# Tuning a nanobody against a cyanobacterial DUF1818 protein

The target is a DUF1818 domain-containing protein from Cyanophyceae, possibly a single domain of it: MGRSLKKGTGWRLGWDPDPTRTFQGLVGADDWAVELTAAEFEDFCRLLVQLADTVGSIASELMPEERIAIEAESDLVWLEIEGFPTRYSLRLLVLTQRNIEGNWQPEAVQQLVQCSHIFHKSHELPL

The starting nanobody, numbered sequentially along its chain: QVQLQESGGGLVQAGGSLRLSCAASGRIDDSIVLGWFRQAPGTEREFVAAIIRENLIKYYADSVKGRFTISIDKAKNTVYLQMNSLKPEDTAVYYCAAADLKDGSLQWAYWGQGTQVTVSS

Here is the predicted structure of the unmutated complex.
Amino acid sequence: MGRSLKKGTGWRLGWDPDPTRTFQGLVGADDWAVELTAAEFEDFCRLLVQLADTVGSIASELMPEERIAIEAESDLVWLEIEGFPTRYSLRLLVLTQRNIEGNWQPEAVQQLVQCSHIFHKSHELPL
Amino acid sequence: QVQLQESGGGLVQAGGSLRLSCAASGRIDDSIVLGWFRQAPGTEREFVAAIIRENLIKYYADSVKGRFTISIDKAKNTVYLQMNSLKPEDTAVYYCAAADLKDGSLQWAYWGQGTQVTVSS
Repeated sequence: MGRSLKKGTGWRLGWDPDPTRTFQGLVGADDWAVELTAAEFEDFCRLLVQLADTVGSIASELMPEERIAIEAESDLVWLEIEGFPTRYSLRLLVLTQRNIEGNWQPEAVQQLVQCSHIFHKSHELPL
Repeated sequence: QVQLQESGGGLVQAGGSLRLSCAASGRIDDSIVLGWFRQAPGTEREFVAAIIRENLIKYYADSVKGRFTISIDKAKNTVYLQMNSLKPEDTAVYYCAAADLKDGSLQWAYWGQGTQVTVSS
């Protein structure tokens, strides 16, 4: 099974199942992309799903005009969403020595969450 | 039945820092959300920051993002609010609060007595 790449307007999400590769994951937007190790990619997908679930859980308690920032972190990646429950941007920091940043515009985030769900379910492995 | 006790309030100059603490006791399970609200005289109480005990996800009001950091020591059931770059507009009584995130509904049912924070120019 070879490398797969999913993409839509403003986002890309890739996975290479070859375990000998240093960087099995890829995340990006239209004009940038970064390679991630398998562990970084798994954390990205897991944390993004958790952030989206959290927005859903707290959405009814937010005033319509109230902006929020929600963040999740592992040892490898830091994610933040910012905006409104129905429309928010995403920011990534890779916390390893590479010091990589990424960001997605709100139009991309919903599909990115949906795609990350698929990878998270498919790659839910014991660590 | 959750009991909350705040500490760490005081007087500080603009640009300064304070760290608030809230010790939680009673029935503290993983679905508990711990957070901070504040209220200045003549205003409605406003949300500041919260942390979900189970997964450590944090969320912040836009007005404090980048200046305030919430954290928790799960072993002590103590939540902290590190407040940096304080402004006179941050002057308020700060309340610790707890909610249960059961069924995706968030109701802030438990409250501390409040601690005064005063930021002078």

Every structure and outcome here is a computed prediction, untested by experiment.

## 1. Ile52Leu

Taken on its own, Ile52Leu is predicted to strongly disfavor binding. The binder's Ile52, in CDR2, only grazes Thr54 on a target helix, yet with leucine the complex has no reliable pose. Losing so faint a contact hardly explains that, though isoleucine's shape may help support the loop. Ile52 stays.

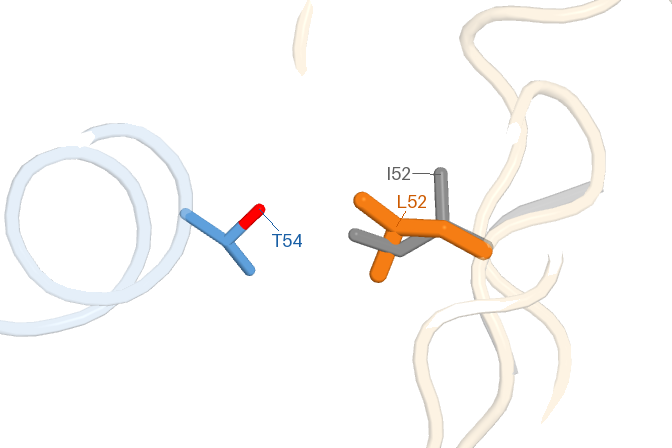
Ile52Leu near the target's Thr54, with the old side chain in gray, the new one in orange and target residues in blue. These views use one predicted model apiece and draw its polar contacts as dashes; only those that persist from model to model count as bonds in the text.

## 2. Leu101Ile + Ser105Arg

The Leu101Ile + Ser105Arg variant is expected to bind about as tightly as the best design so far. Both positions lie in CDR3. Isoleucine rests against the target's Ser57, as leucine did. The binder's Ser105 had no lasting contact, and arginine only brushes the target's Ser57 and Ser60. The pair is not kept.

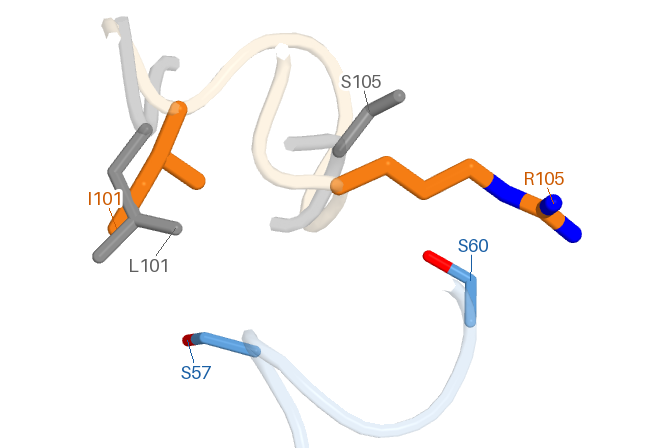
Leu101Ile and Ser105Arg beside the target's Ser57 and Ser60.

## 3. Leu101Ile + Ala109Leu

With Leu101Ile + Ala109Leu, the binder is predicted to hold the target more firmly. The contacts don't show why. Residue 101 still leans on the target's Ser57, CDR3 residue 109 makes no consistent contact before or after, and the binder's Leu106 loses touch with the target's Ile58. Neither replacement can be credited alone, and both carry forward.

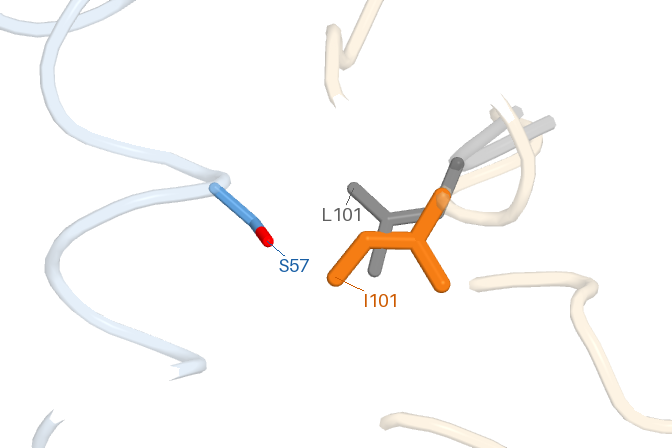
Leu101Ile next to the target's Ser57.

## 4. Tyr59Met

Tyr59Met brings a computed gain in affinity. This CDR2 tyrosine lay against two target isoleucines, Ile58 on the helix and Ile70 on a strand. Methionine keeps both and adds the target's Thr54, although the binder's Leu106 lets go of the target's Glu61. A flexible, nonpolar chain plausibly fits between helix and strand better than a rigid ring. Met59 is kept.

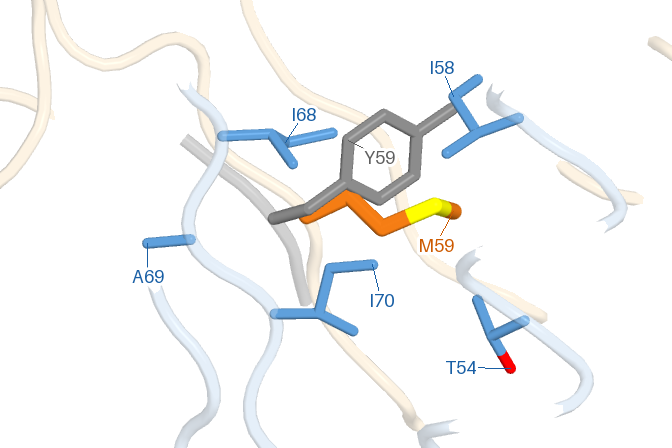
Tyr59Met among the target's Thr54, Ile58, Ile68, Ala69 and Ile70.

## 5. Ser105Arg

Ser105Arg, now alone, seems to leave predicted affinity intact. In the current design this CDR3 serine skims the target's Ser57, and arginine extends that light touch to Ser60. It forms no salt bridge or hydrogen bond, so its length and charge apparently go unused. Ser105 stays.

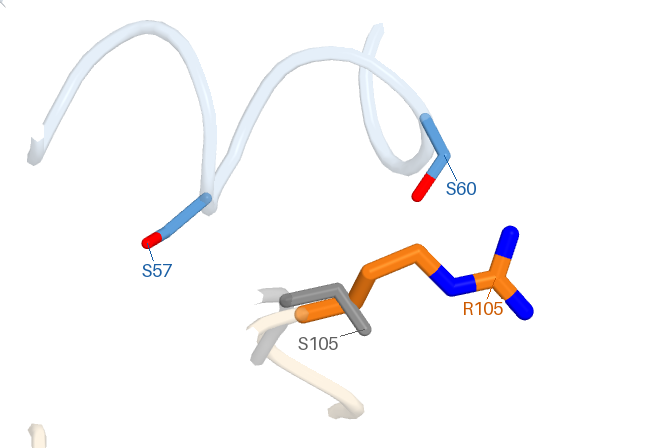
Ser105Arg near the target's Ser57 and Ser60.

## 6. Ile52Asn + Gly104His

The binder with Ile52Asn + Gly104His is expected to bind about as avidly as the best design so far. Asparagine gives up the faint CDR2 contact with the target's Thr54. In CDR3, histidine grazes the target's Gly56 and Ser57, just as glycine did. Both replacements may be harmless, or their effects may cancel. Neither is kept.

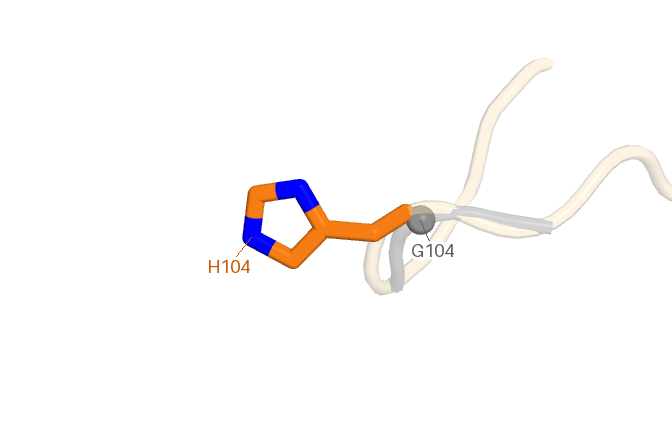
Gly104His, with no target residue close enough to be drawn.

## 7. Ile57Pro

Ile57Pro appears to weigh heavily against binding in the prediction. The binder's Ile57, in CDR2, spans the target's helix and strand, touching Gln50, Thr54 and Ala72. With proline, no dependable pose emerges. Proline has less reach and constrains the backbone, which could disturb the neighboring Lys58's backbone hydrogen bond to the target's Glu71. Ile57 stays.

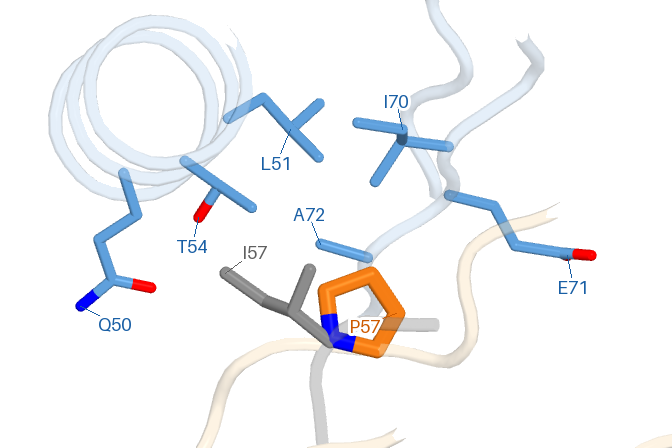
Ile57Pro by the target's Gln50, Leu51, Thr54, Ile70, Glu71 and Ala72.

## 8. Ile52Phe

The Ile52Phe variant is predicted to bind much less tightly than the best design so far. Phenylalanine presses against the target's Thr54, which isoleucine only brushed, so closer contact brings no benefit. Since leucine also fared badly while the smaller asparagine was tolerated in a pair, this CDR2 site may be short of room. The replacement is dropped.

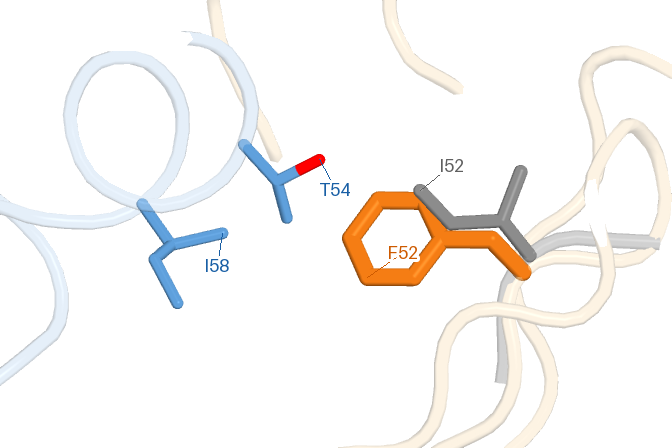
Ile52Phe beside the target's Thr54 and Ile58.

## 9. Lys58Tyr + Ile101Ser

With Lys58Tyr + Ile101Ser, the modelled binder holds the target far less firmly, and in a different pose. Lys58, in CDR2, lay against the target's Glu71 and shared a backbone hydrogen bond with it. Tyrosine's backbone bonds to Glu73 instead, suggesting that the pairing has slipped along the strand. In CDR3, serine loses isoleucine's slight contact with the target's Ser57. The blame can't be assigned to either replacement, and both are discarded.

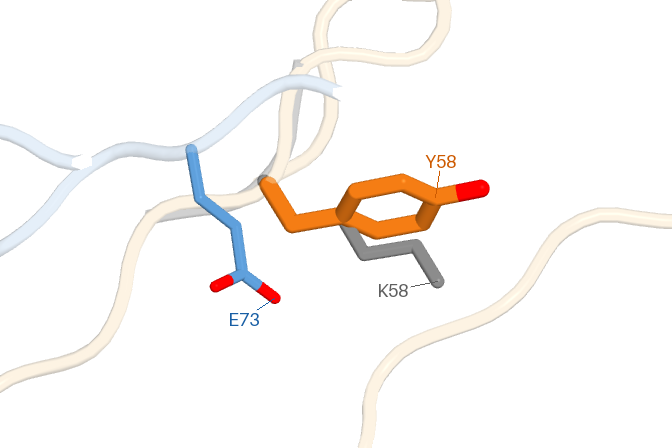
Lys58Tyr and the target's Glu73, with the old binder laid onto the new pose.

## 10. Met59Phe

Met59Phe gives a large computed loss in affinity. Phenylalanine retains methionine's contacts with the target's Thr54, Ile58 and Ile70 and adds Ala59 and Leu62. However, the binder's framework Asp62 loses both its backbone hydrogen bond and its packing with the target's Arg67. The ring may wedge the surfaces apart, in keeping with methionine's earlier advantage over tyrosine. Met59 stays.

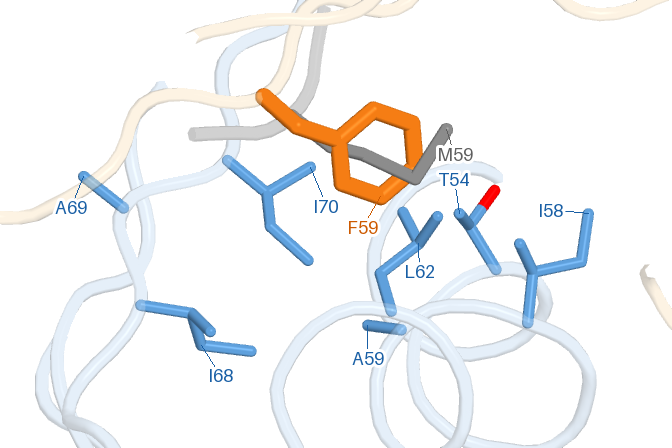
Met59Phe among the target's Thr54, Ile58, Ala59, Leu62, Ile68, Ala69 and Ile70.

## 11. Ile57Met

Ile57Met seems to diminish predicted affinity sharply. Methionine keeps this CDR2 position's contacts with the target's Gln50, Thr54 and Ala72 and also reaches Leu51, so the contacts don't account for the drop. Isoleucine branches close to the backbone and favors extended conformations, which may be what both methionine and proline fail to supply. Ile57 is retained.

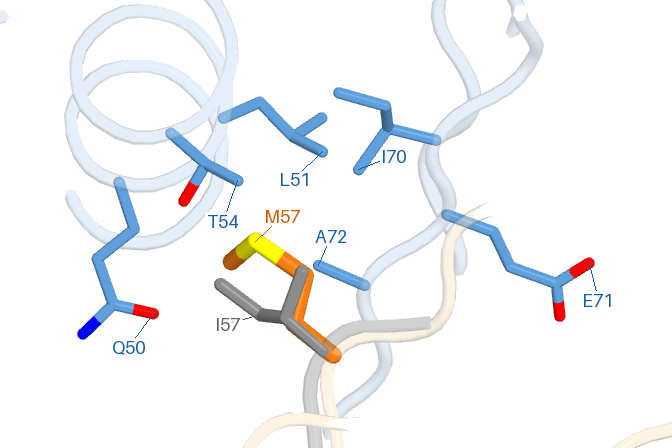
Ile57Met by the target's Gln50, Leu51, Thr54, Ile70, Glu71 and Ala72.

## 12. Leu106Met

The binder with Leu106Met is expected to bind more avidly than the best design so far. In the current design, this CDR3 leucine sits against the target's Ser57 and Ile58. Methionine preserves both contacts, and its backbone gains a hydrogen bond to the backbone of Ser57. The unbranched side chain may let the loop settle closer to the helix. Met106 carries forward.

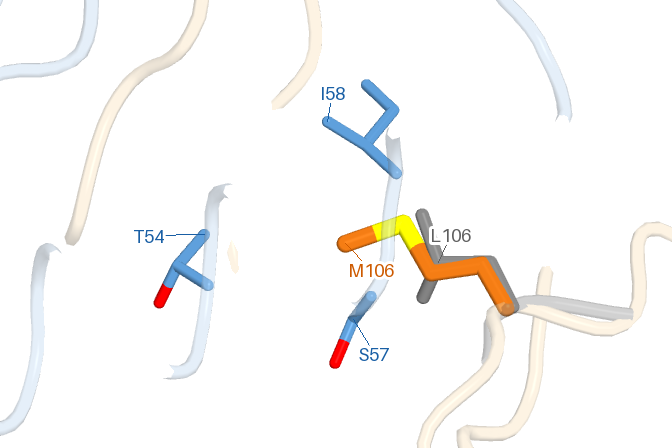
Leu106Met against the target's Thr54, Ser57 and Ile58.

## 13. Ile52Leu

Tried on this updated design, Ile52Leu is again predicted to strongly disfavor binding. This time leucine makes fuller contact with the target's Thr54, and the binder's Met106 picks up the target's Glu61. But the binder's Phe47 parts from the target's Ile58, its Ile57 from Ala72, and its Met59 from Thr54. Leucine weighs the same as isoleucine but carries its bulk farther out, where it may push its neighbors off the target. Ile52 stays.

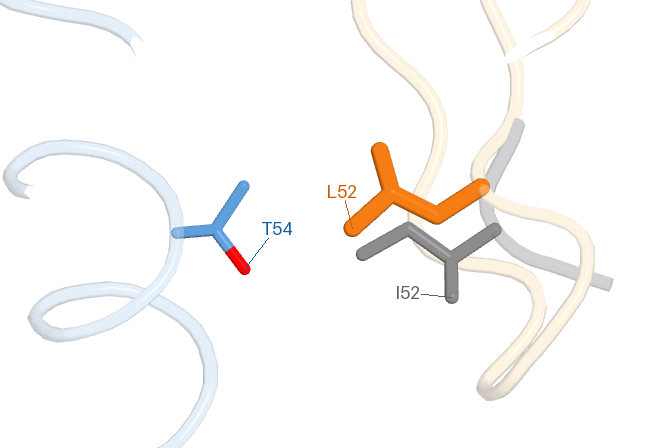
Ile52Leu in the updated design, beside the target's Thr54.

## 14. Gly104Thr

The Gly104Thr variant is predicted to bind less tightly than the best design so far. By now, the backbone of this CDR3 glycine hydrogen-bonds to the target's Ser57, whereas threonine makes no lasting contact. The binder's Met106 also loses its bond and packing with Ser57 and touches Glu61, while its Phe47 trades the target's Ile58 for Met63.

This arrangement of the loop may depend on glycine's backbone freedom. Histidine was tolerated here, but in a pair and before these hydrogen bonds appeared. Gly104 stays.

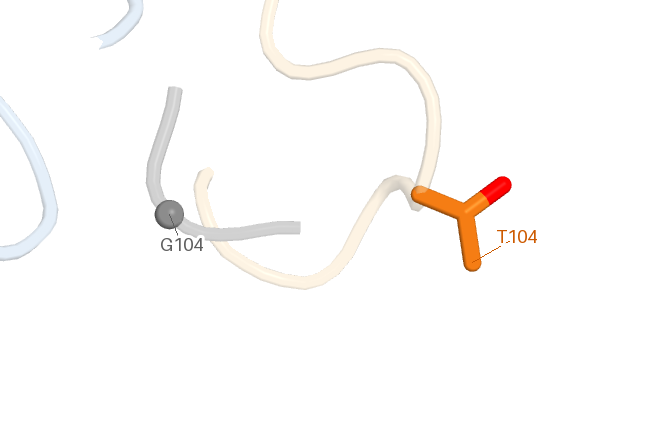
Gly104Thr, with the old binder laid onto the new pose and no target residue near enough to be drawn.

## 15. Ile101Asp

With Ile101Asp, the modelled binder holds the target about as firmly. Aspartate turns a glancing CDR3 contact with the target's Ser57 into a hydrogen bond. That bond may only repay the cost of stripping water from a charged group. The replacement is not kept.

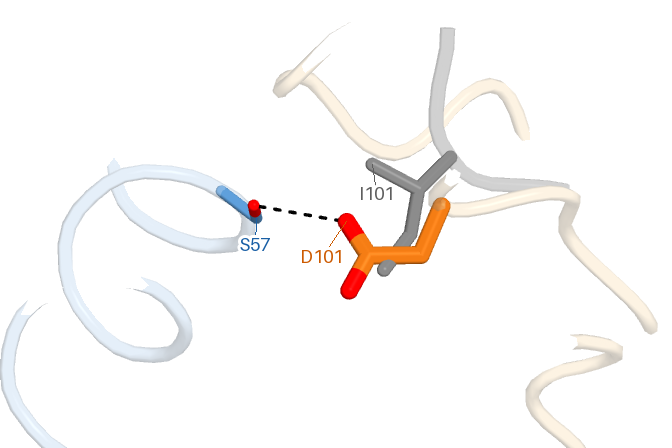
Ile101Asp next to the target's Ser57.

## The best design overall

The best design carries Tyr59Met + Leu101Ile + Leu106Met + Ala109Leu: QVQLQESGGGLVQAGGSLRLSCAASGRIDDSIVLGWFRQAPGTEREFVAAIIRENLIKMYADSVKGRFTISIDKAKNTVYLQMNSLKPEDTAVYYCAAADIKDGSMQWLYWGQGTQVTVSS

It is predicted to bind far better than the starting nanobody, with a confidently modelled interface.

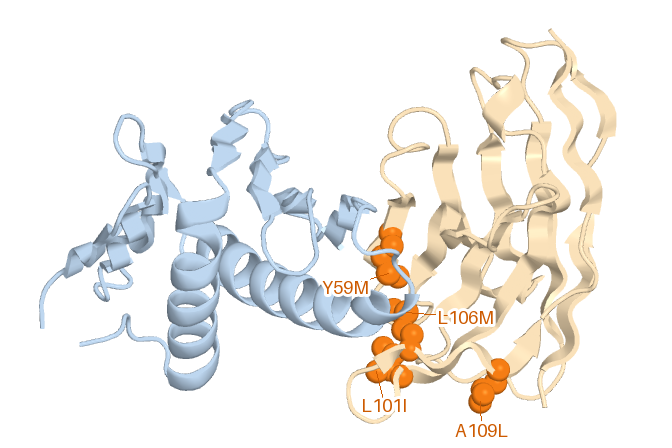
The final complex, with the target in pale blue, the binder in pale orange and the side chains that differ from the start as orange spheres.

## What this target wants

The predictions favor a binder that pairs with the target's strand while covering the adjacent helix. The backbones of the binder's Lys58, Tyr60 and Asp62 bond to those of the target's Glu71, Ala69 and Arg67, respectively. Salt bridges link the binder's Arg45 to the target's Glu61, its Asp62 to Arg67, and its Lys65 to Glu80. The binder's Phe47 covers the target's Ile58, Leu62 and Ile68, and its Trp108 rests on Glu61. Of these positions, only 58 was varied, and never alone.

For nonpolar packing, the predictions favor branched isoleucine at binder position 57 and flexible methionine at 59 and 106. Glycine at 104 and Met106 together secure CDR3 to the target's Ser57 through their backbones. Positions 101 and 105 look more forgiving, while Leu109 arrived in a successful pair without a clear role.

The predictions argue against leucine or phenylalanine at binder position 52, proline or methionine at 57, aromatic rings at 59, and threonine at 104. Above all, they favor side chains that fit while preserving the backbone hydrogen bonds, since several replacements that touched more of the target fared much worse.